# Reading a minibinder interface on a GNAT acetyltransferase

The starting design was a 65-residue, three-helix minibinder set against a GNAT family acetyltransferase from Rhodobacterales. All structures here are models of target and binder together, and all binding outcomes are predictions drawn from them rather than measurements.

Target: MSGKFPEITTERLYMHVGRIEDLDELDAYFTTEESRYVGGPRSRSATFDALCAGVGHWYLRGFGMWILNSRDDGTQVGIAGFSQPDGWPEPELTWVVYDQFSGQGIATEAVAACRRAAARHLGIKTPISLLRPEHLPLIKMVERMGASRVADMDLPEIGPIPAWRFPEPETNGNA

Starting design: MDEAQKRLMKYRDKVFHDPESFSPEERKQIIALAEEVVELAKGQPVSGMLFAMLAEIIMILKRYS

A model of the two together, with the target as the first chain:
């Protein structure tokens, strides 16, 4: 398992592929009303199944979602990464930072790290995110990172959804 | 969206684990409910993760209709 999928360390985050030890904190989040925007609330059993599917996504596609832990105290603060369900035209860069950790730049830090890791190791250089045009703070966030509106992404059974495309991530020049 | 999503979520586990247990009429009604949630979700600050789940519910039920 070591070296098969990238693990990422940032200033504040340790980002890793899901493990059974992540289930308790995922369960705590996915039982709340706040999780409704990402497909919850759901039972612990359903969250276990989703954790299994997340790990399987890495094995089957070579990319997936990372669990985000604070480096300060090990607390799980969210998830971020790439998802391409069957029939989707390309991967979506997607994330959630749990509400109690929001407003601290964690989402920006995680997204930037996902983009760099994907470009370097996963063959994903210019990913899209599916965003609501009326959600101005989120749009401002991704546009500050260089993303721009592109043609809607047509999803099976859903239809077209507005999409923003990120450019290739900048290198530090001194790598 | 909260009310429609709550109604839909009552069926989610059974859709994924035992979709054939629904009658054809029930499957049609749950598909229509899921499609309603899709349209309402387009006006909400939702993620692609929600759209993926909704699409899967619809595809499963159409497969077993």
């Amino acid at each position: 398992m070591s070296g098969k999928f990238p693990e990422i360390t940032t200033e504040r985050l340790y980002m890793h592929v899901g493990r059974i030890e992540d289930l308790d904190e995922l369960d705590a989040y996915f039982t709340t009303e706040e999780s409704r925007y990402v497909g919850g609330p759901r039972s612990r059993s359903a969250t276990f199944d989703a954790l299994c599917a997340g790990v399987g996504h890495w094995y089957l596609r070579g990319f997936g979602m990372w669990i985000l832990n604070s480096r300060d105290d090990g607390t799980q603060v969210g998830i971020a990464g790439f998802s391409q369900p069957d029939g989707w035209p390309e991967p979506e860069l997607t994330w959630v930072v749990y509400d109690q950790f929001s407003g601290q730049g964690i989402a920006t830090e995680a997204v930037a790290a996902c983009r760099r890791a994907a470009a370097r190791h996963l063959g994903i250089k210019t990913p899209i995110s599916l965003l609501r045009p009326e959600h101005l703070p989120l749009i401002k966030m991704v546009e500050r990172m260089g993303a721009s509106r592109v043609a809607d992404m047509d999803l099976p059974e859903i239809g077209p959804i507005p999409a923003w495309r990120f450019p290739e991530p900048e290198t530090n020049g001194n790598a | 969206m909260d009310e429609a999503q709550k109604r839909l979520m009552k069926y989610r586990d059974k859709v994924f684990h035992d979709p054939e247990s629904f009658s054809p009429e029930e499957r049609k009604q749950i598909i229509a409910l899921a499609e309603e949630v899709v349209e309402l979700a387009k006006g909400q600050p939702v993620s692609g993760m929600l759209f993926a789940m909704l699409a899967e519910i619809i595809m499963i039920l159409k497969r077993y209709s």

The binder's first helix lay along the target loop from Arg36 to Arg42, and its second reached target Arg132, Ile158 and Ile161. A connecting loop rested on target Tyr37. The third helix set Met49 against the target's strands and continued past target Trp88, Ile158 and Glu157.

Every change below was made in the binder, and each mutant was compared with the reference, the best design up to that point.

## Mutant 1: Ala55Met, Lys62Met

With Ala55Met and Lys62Met, computed binding went down sharply. No reliable complex emerged. In the third helix, Ala55 had touched target Ile158, and Lys62 had formed a salt bridge with target Glu157. Methionine adds bulk at the first site and removes the charge at the second, and either could have mattered.

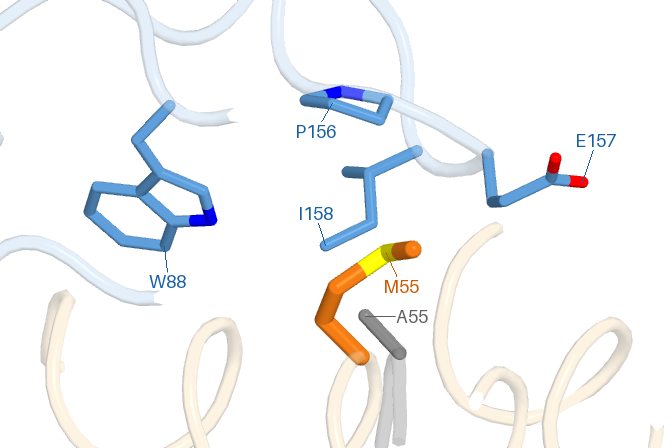
Ala55Met beside target Trp88, Pro156, Glu157 and Ile158, with the old side chain gray, the new one orange and target residues blue. In every panel, a dashed line is a polar contact in that particular model; only those that persist from model to model count as bonds in the text.

## Mutant 2: Lys42Gly, Ala52Pro, Met53Val

Lys42Gly, Ala52Pro and Met53Val made a far poorer predicted binder. The model could not place it with confidence. Lys42 had hydrogen-bonded to target Arg132 and Ile158, while Ala52 and Met53 had rested on target Trp88 and Gly39, respectively. Proline disrupts helices and glycine loosens them, so the fold itself may have suffered.

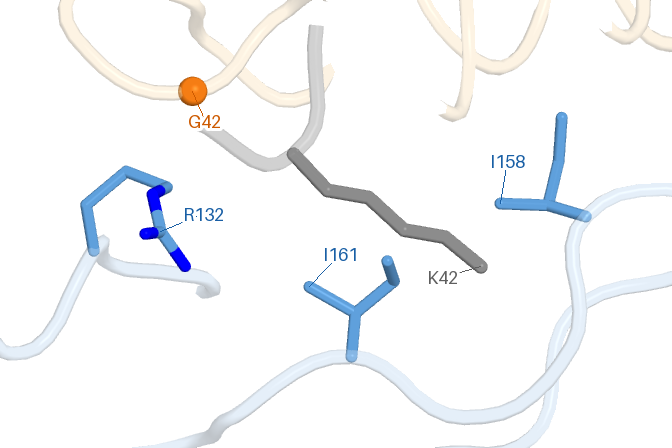
Lys42Gly, laid onto the reference pose, with target Arg132, Ile158 and Ile161.

## Mutant 3: Ala55Leu

Predicted binding was much weaker with Ala55Leu alone. A dependable pose was lost too. Leucine might seem a natural partner for target Ile158, but alanine already reached that residue, and the larger side chain probably lacked room.

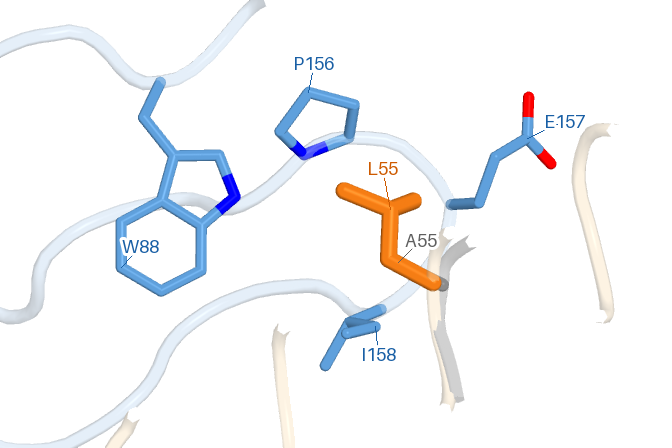
Ala55Leu near target Trp88, Pro156, Glu157 and Ile158.

## Mutant 4: Lys6Arg, Val46Ile, Met53Ala

Combining Lys6Arg, Val46Ile and Met53Ala sent computed binding far down. How this mutant sat was uncertain. Lys6 had only grazed target Glu33, whereas Val46 and Met53 had leaned on target Tyr37 and Gly39, respectively. Disturbing the fit along that loop seems the likelier cause, though no change was isolated.

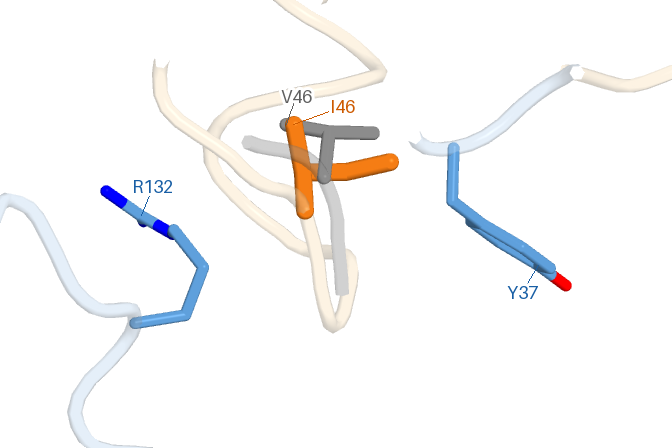
Val46Ile with target Tyr37 and Arg132.

## Mutant 5: Lys6Tyr, Gln44Asp, Gly48Val

The mutant carrying Lys6Tyr, Gln44Asp and Gly48Val was a much poorer predicted binder. It found no convincing placement. All three original residues had made only glancing contact. Gly48, however, faced target Trp88, Glu92 and Leu130, where a branched valine may have been too bulky.

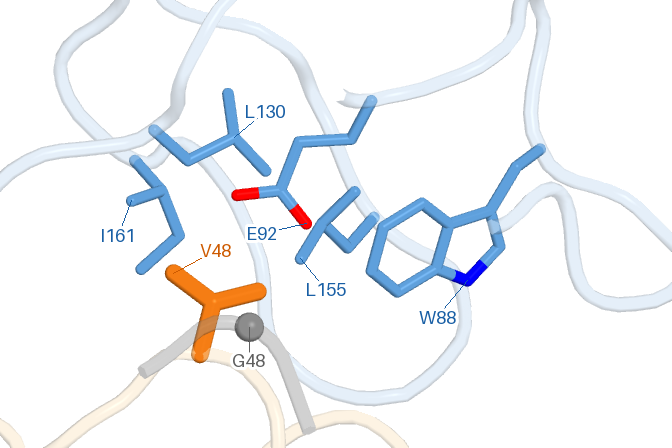
Gly48Val among target Trp88, Glu92, Leu130, Leu155 and Ile161.

## Mutant 6: Gly48Ser, Leu50His

With Gly48Ser and Leu50His, computed binding went up. Both third-helix positions had previously just brushed the target. Ser48 now hydrogen-bonded to target Glu92 and Thr94 and nestled against Trp88 and Leu130. His50 lay along target Tyr37 to Gly39, hydrogen-bonding to the backbone of Arg36 and Gly39.

Supplying partners for these polar groups plausibly outweighed the loss of binder Asp2's salt bridge to target Arg36 and some of binder Met49's packing. The changes shared the credit, and both entered the reference.

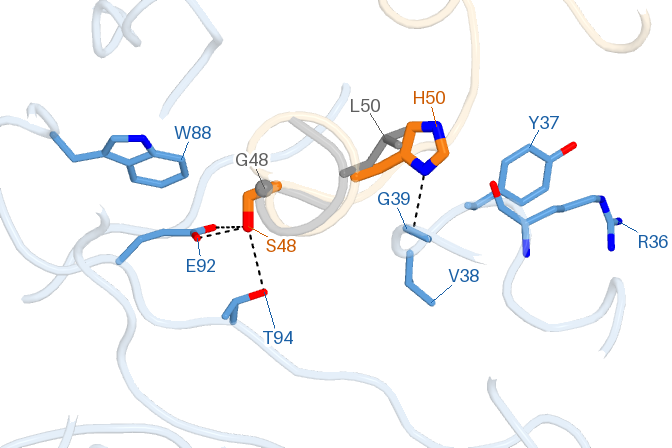
Leu50His and Gly48Ser with target Arg36, Tyr37, Val38, Gly39, Trp88, Glu92 and Thr94.

## Mutant 7: Gln5Met, Val38Leu

Gln5Met and Val38Leu weakened predicted binding. In the first helix, Gln5 had hydrogen-bonded to the backbone of target Arg36, while methionine merely skimmed target Gly40. In the second, Leu38 touched target Ile158 as valine had. The missing hydrogen bond may explain the decline, although packing also shifted elsewhere.

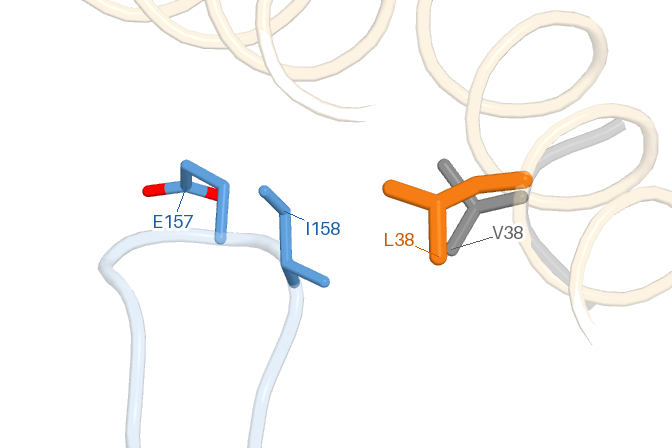
Val38Leu beside target Glu157 and Ile158.

## Mutant 8: Pro45Phe, Ser48Ala, Ala55Leu

Predicted binding became far weaker with Pro45Phe, Ser48Ala and Ala55Leu. No trustworthy pose remained. The mutant replaced the proline resting on target Tyr37 and removed the hydroxyl serving target Glu92 and Thr94. Since Ala55Leu had been very damaging alone, the result said little about the other changes.

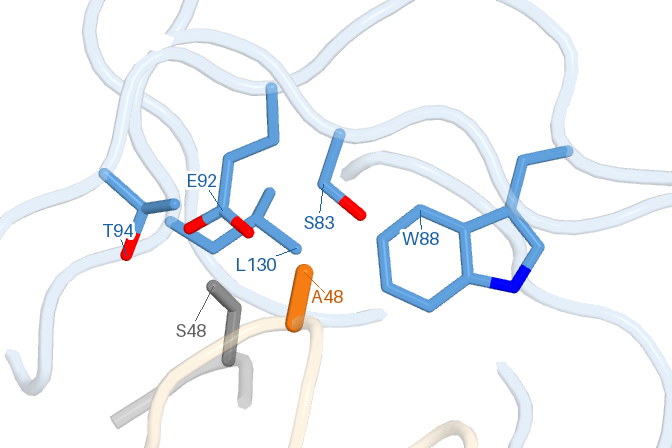
Ser48Ala with target Ser83, Trp88, Glu92, Thr94 and Leu130.

## Mutant 9: Lys62Arg

Lys62Arg left computed binding about level. Arginine kept the salt bridge to target Glu157, though not lysine's packing against it. Either positive side chain apparently served, and the reference kept lysine.

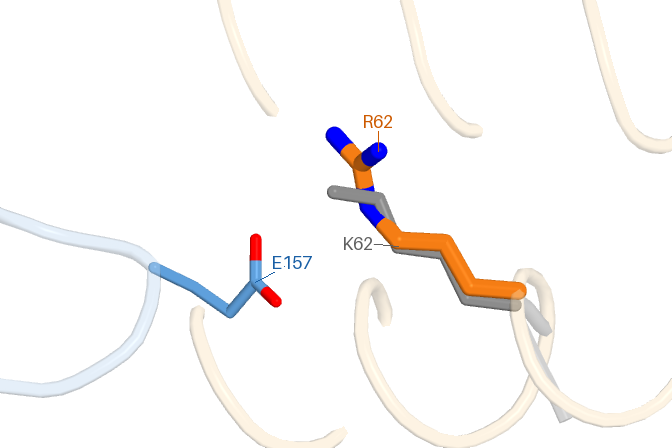
Lys62Arg next to target Glu157.

## Mutant 10: Gln5Phe, Leu54Asp

Together, Gln5Phe and Leu54Asp gave a poorer predicted binder. Phe5 lay against target Arg36 and Gly39 but could not reproduce glutamine's hydrogen bond. Leu54 had grazed target Ile158, and Asp54 made no lasting contact. Binder His50 also slipped off target Tyr37. The added aromatic packing apparently did not cover these losses.

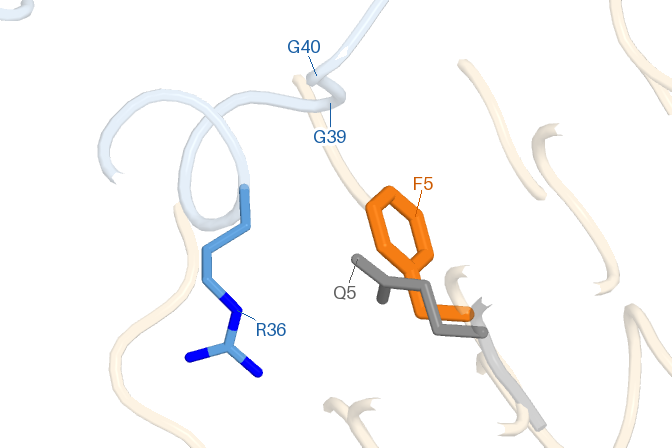
Gln5Phe with target Arg36, Gly39 and Gly40.

## Mutant 11: Ser47Val

Computed binding went down with Ser47Val. In the connecting loop, Ser47 had held the backbone of target Tyr37 through both its own backbone and its hydroxyl. Valine kept the backbone pairing and reached target Val96, which binder Met49 stopped touching. The hydroxyl was probably worth more than the extra hydrophobic surface.

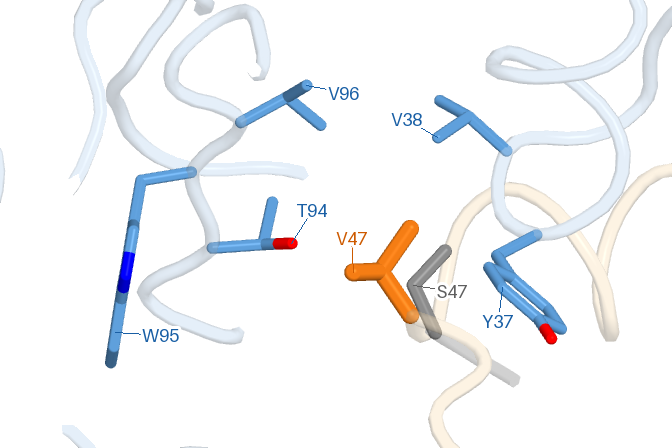
Ser47Val among target Tyr37, Val38, Thr94, Trp95 and Val96.

## Mutant 12: Pro45Trp

Pro45Trp produced a far poorer predicted binder. Proline had sat on target Tyr37, whereas tryptophan lay against target Arg132 and His135. The large ring thus gave up the tyrosine contact, and the binder loop may also have missed proline's rigidity.

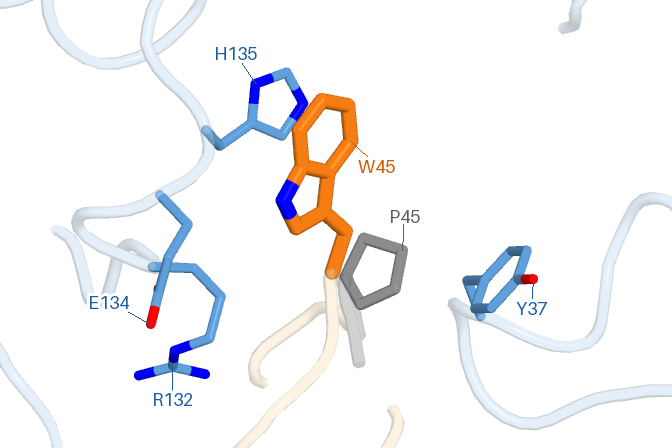
Pro45Trp near target Tyr37, Arg132, Glu134 and His135.

## Mutant 13: Lys42Met, Phe51Leu, Met59Tyr

With Lys42Met, Phe51Leu and Met59Tyr, predicted binding was much weaker. The modeled placement was unreliable. Lys42 had hydrogen-bonded to the backbone of target Ile158, which methionine's side chain cannot do. Phe51 had spanned target Arg132, Ile158 and Ile161, perhaps too wide a patch for leucine, and Met59 had touched target Glu157. The individual effects could not be separated.

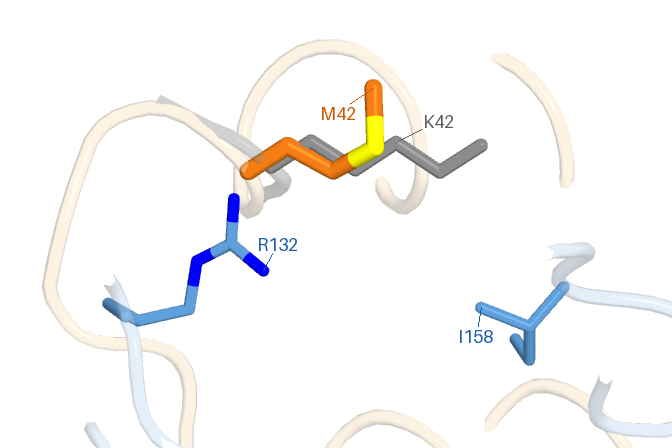
Lys42Met, laid onto the reference pose, with target Arg132 and Ile158.

## Mutant 14: Met59Gln

Met59Gln made a better predicted binder. Both side chains rested against target Glu157 from the third helix, so the contacts did not explain the gain. A polar amide may simply suit a charged neighbor better. Gln59 was carried into the reference.

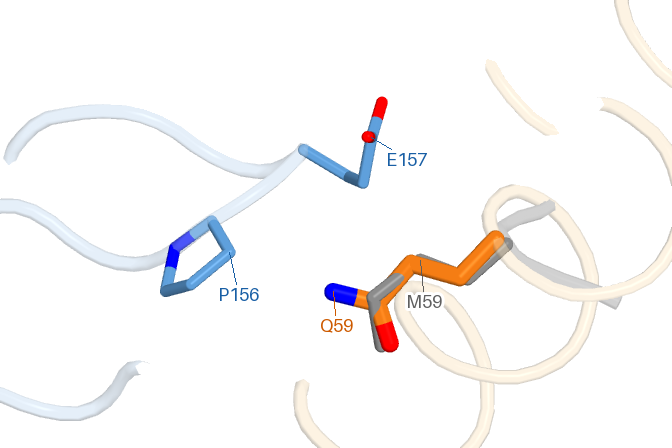
Met59Gln beside target Pro156 and Glu157.

## Mutant 15: His17Lys

Computed binding hardly moved with His17Lys. This first-helix position traded a hydrogen bond to target Asp49 for one to target Ser45, apparently an even exchange. The reference stayed unchanged.

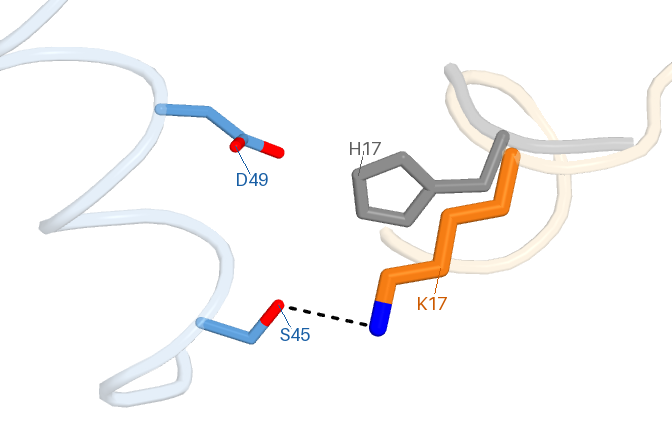
His17Lys with target Ser45 and Asp49.

## Mutant 16: Val46Glu, Ala55Arg, Ile58Gly

Val46Glu, Ala55Arg and Ile58Gly drove computed binding steeply down. The model settled on no credible arrangement. Val46 had touched target Tyr37, Ala55 target Glu157 and Ile158, and Ile58 target Glu157. A charge on the tyrosine, crowding at position 55 and a helix-loosening glycine were all possible causes.

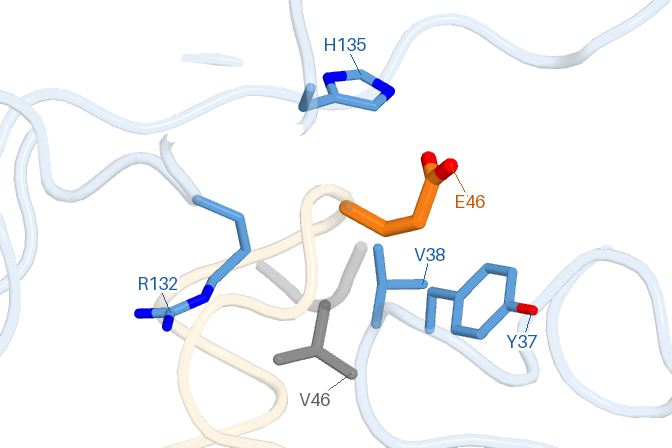
Val46Glu, laid onto the reference pose, with target Tyr37, Val38, Arg132 and His135.

## Mutant 17: Gln5Asn, Asp13Glu, Ser48Gly

Predicted binding was far weaker after Gln5Asn, Asp13Glu and Ser48Gly. Glu13 preserved aspartate's hydrogen bond to target Ser43, but the shorter Asn5 lost the one to target Arg36. Gly48 gave up those to target Glu92 and Thr94, and binder Met49 left target Trp95 and Val96. The losses at positions 5 and 48 were the likely causes, in unknown proportion.

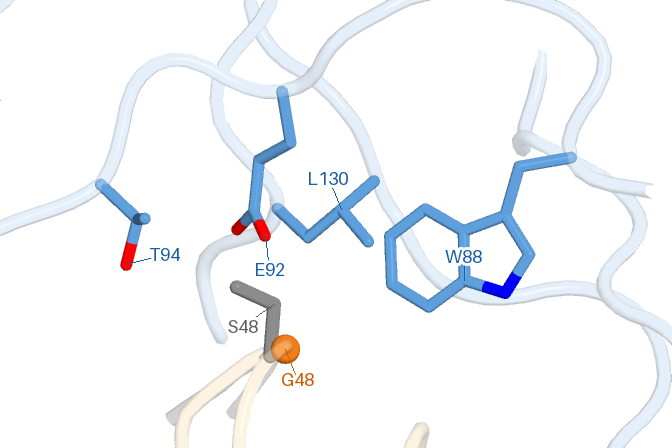
Ser48Gly with target Trp88, Glu92, Thr94 and Leu130.

## Mutant 18: Lys6Arg, His17Lys, Ala55Ser

Lys6Arg, His17Lys and Ala55Ser strengthened predicted binding. Position 6 had no persistent target contact before or after, and Lys17 again switched from target Asp49 to Ser45. Ser55 stayed against target Ile158 and added a hydrogen bond to the backbone of target Pro156, while binder Ser48 and Gln59 lost some packing.

Since His17Lys alone had been neutral, the small, polar serine was a plausible contributor, but it was never tested separately. All three changes were kept.

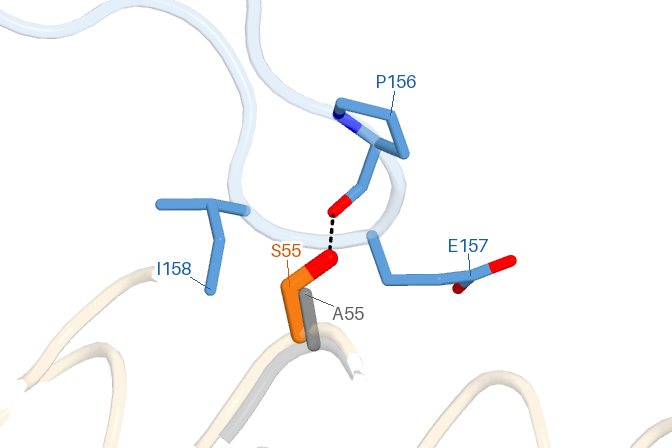
Ala55Ser beside target Pro156, Glu157 and Ile158.

## The resulting design

Mutant 18 was the best overall, a far better predicted binder than the start, with a confidently modeled interface. It carried Lys6Arg, His17Lys, Gly48Ser, Leu50His, Ala55Ser and Met59Gln.

Final design: MDEAQRRLMKYRDKVFKDPESFSPEERKQIIALAEEVVELAKGQPVSSMHFAMLSEIIQILKRYS

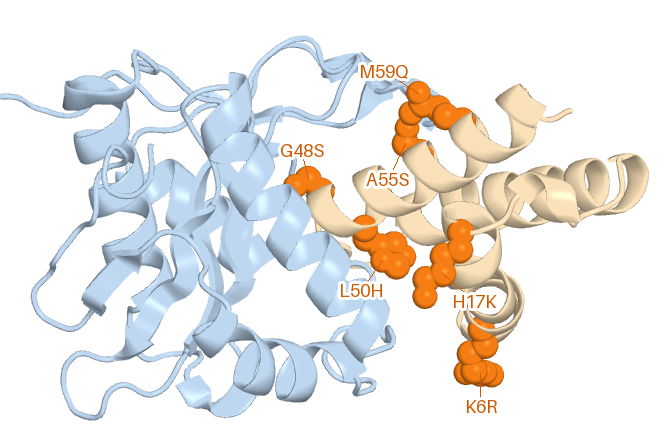
The whole final complex, with the target pale blue, the binder pale orange and side chains that differ from the start as orange spheres.

## What this target wants from a binder

The predictions favored hydrogen bonds to the target's loop backbone: from binder Gln5, Ser47 and His50 along target Arg36 to Gly39, and from binder Lys42 and Ser55 along target Pro156 to Ile158. A small hydroxyl at binder position 48 suited target Glu92 and Thr94. Among these positions, single changes supported only serine over valine at 47 and staying small at 55.

The best models also kept close hydrophobic packing, with binder Pro45 and Val46 on target Tyr37, Met49 on the target's strands, Phe51 on target Ile158 and Ile161, and Met53 on target Gly39. Near target Glu157, the predictions preferred glutamine to methionine at binder position 59 and accepted lysine or arginine at 62.

They argued against bulky residues at binder positions 45 and 55, and against trading a hydrogen-bonding side chain for a hydrophobic one at 47 or, less certainly, at 5.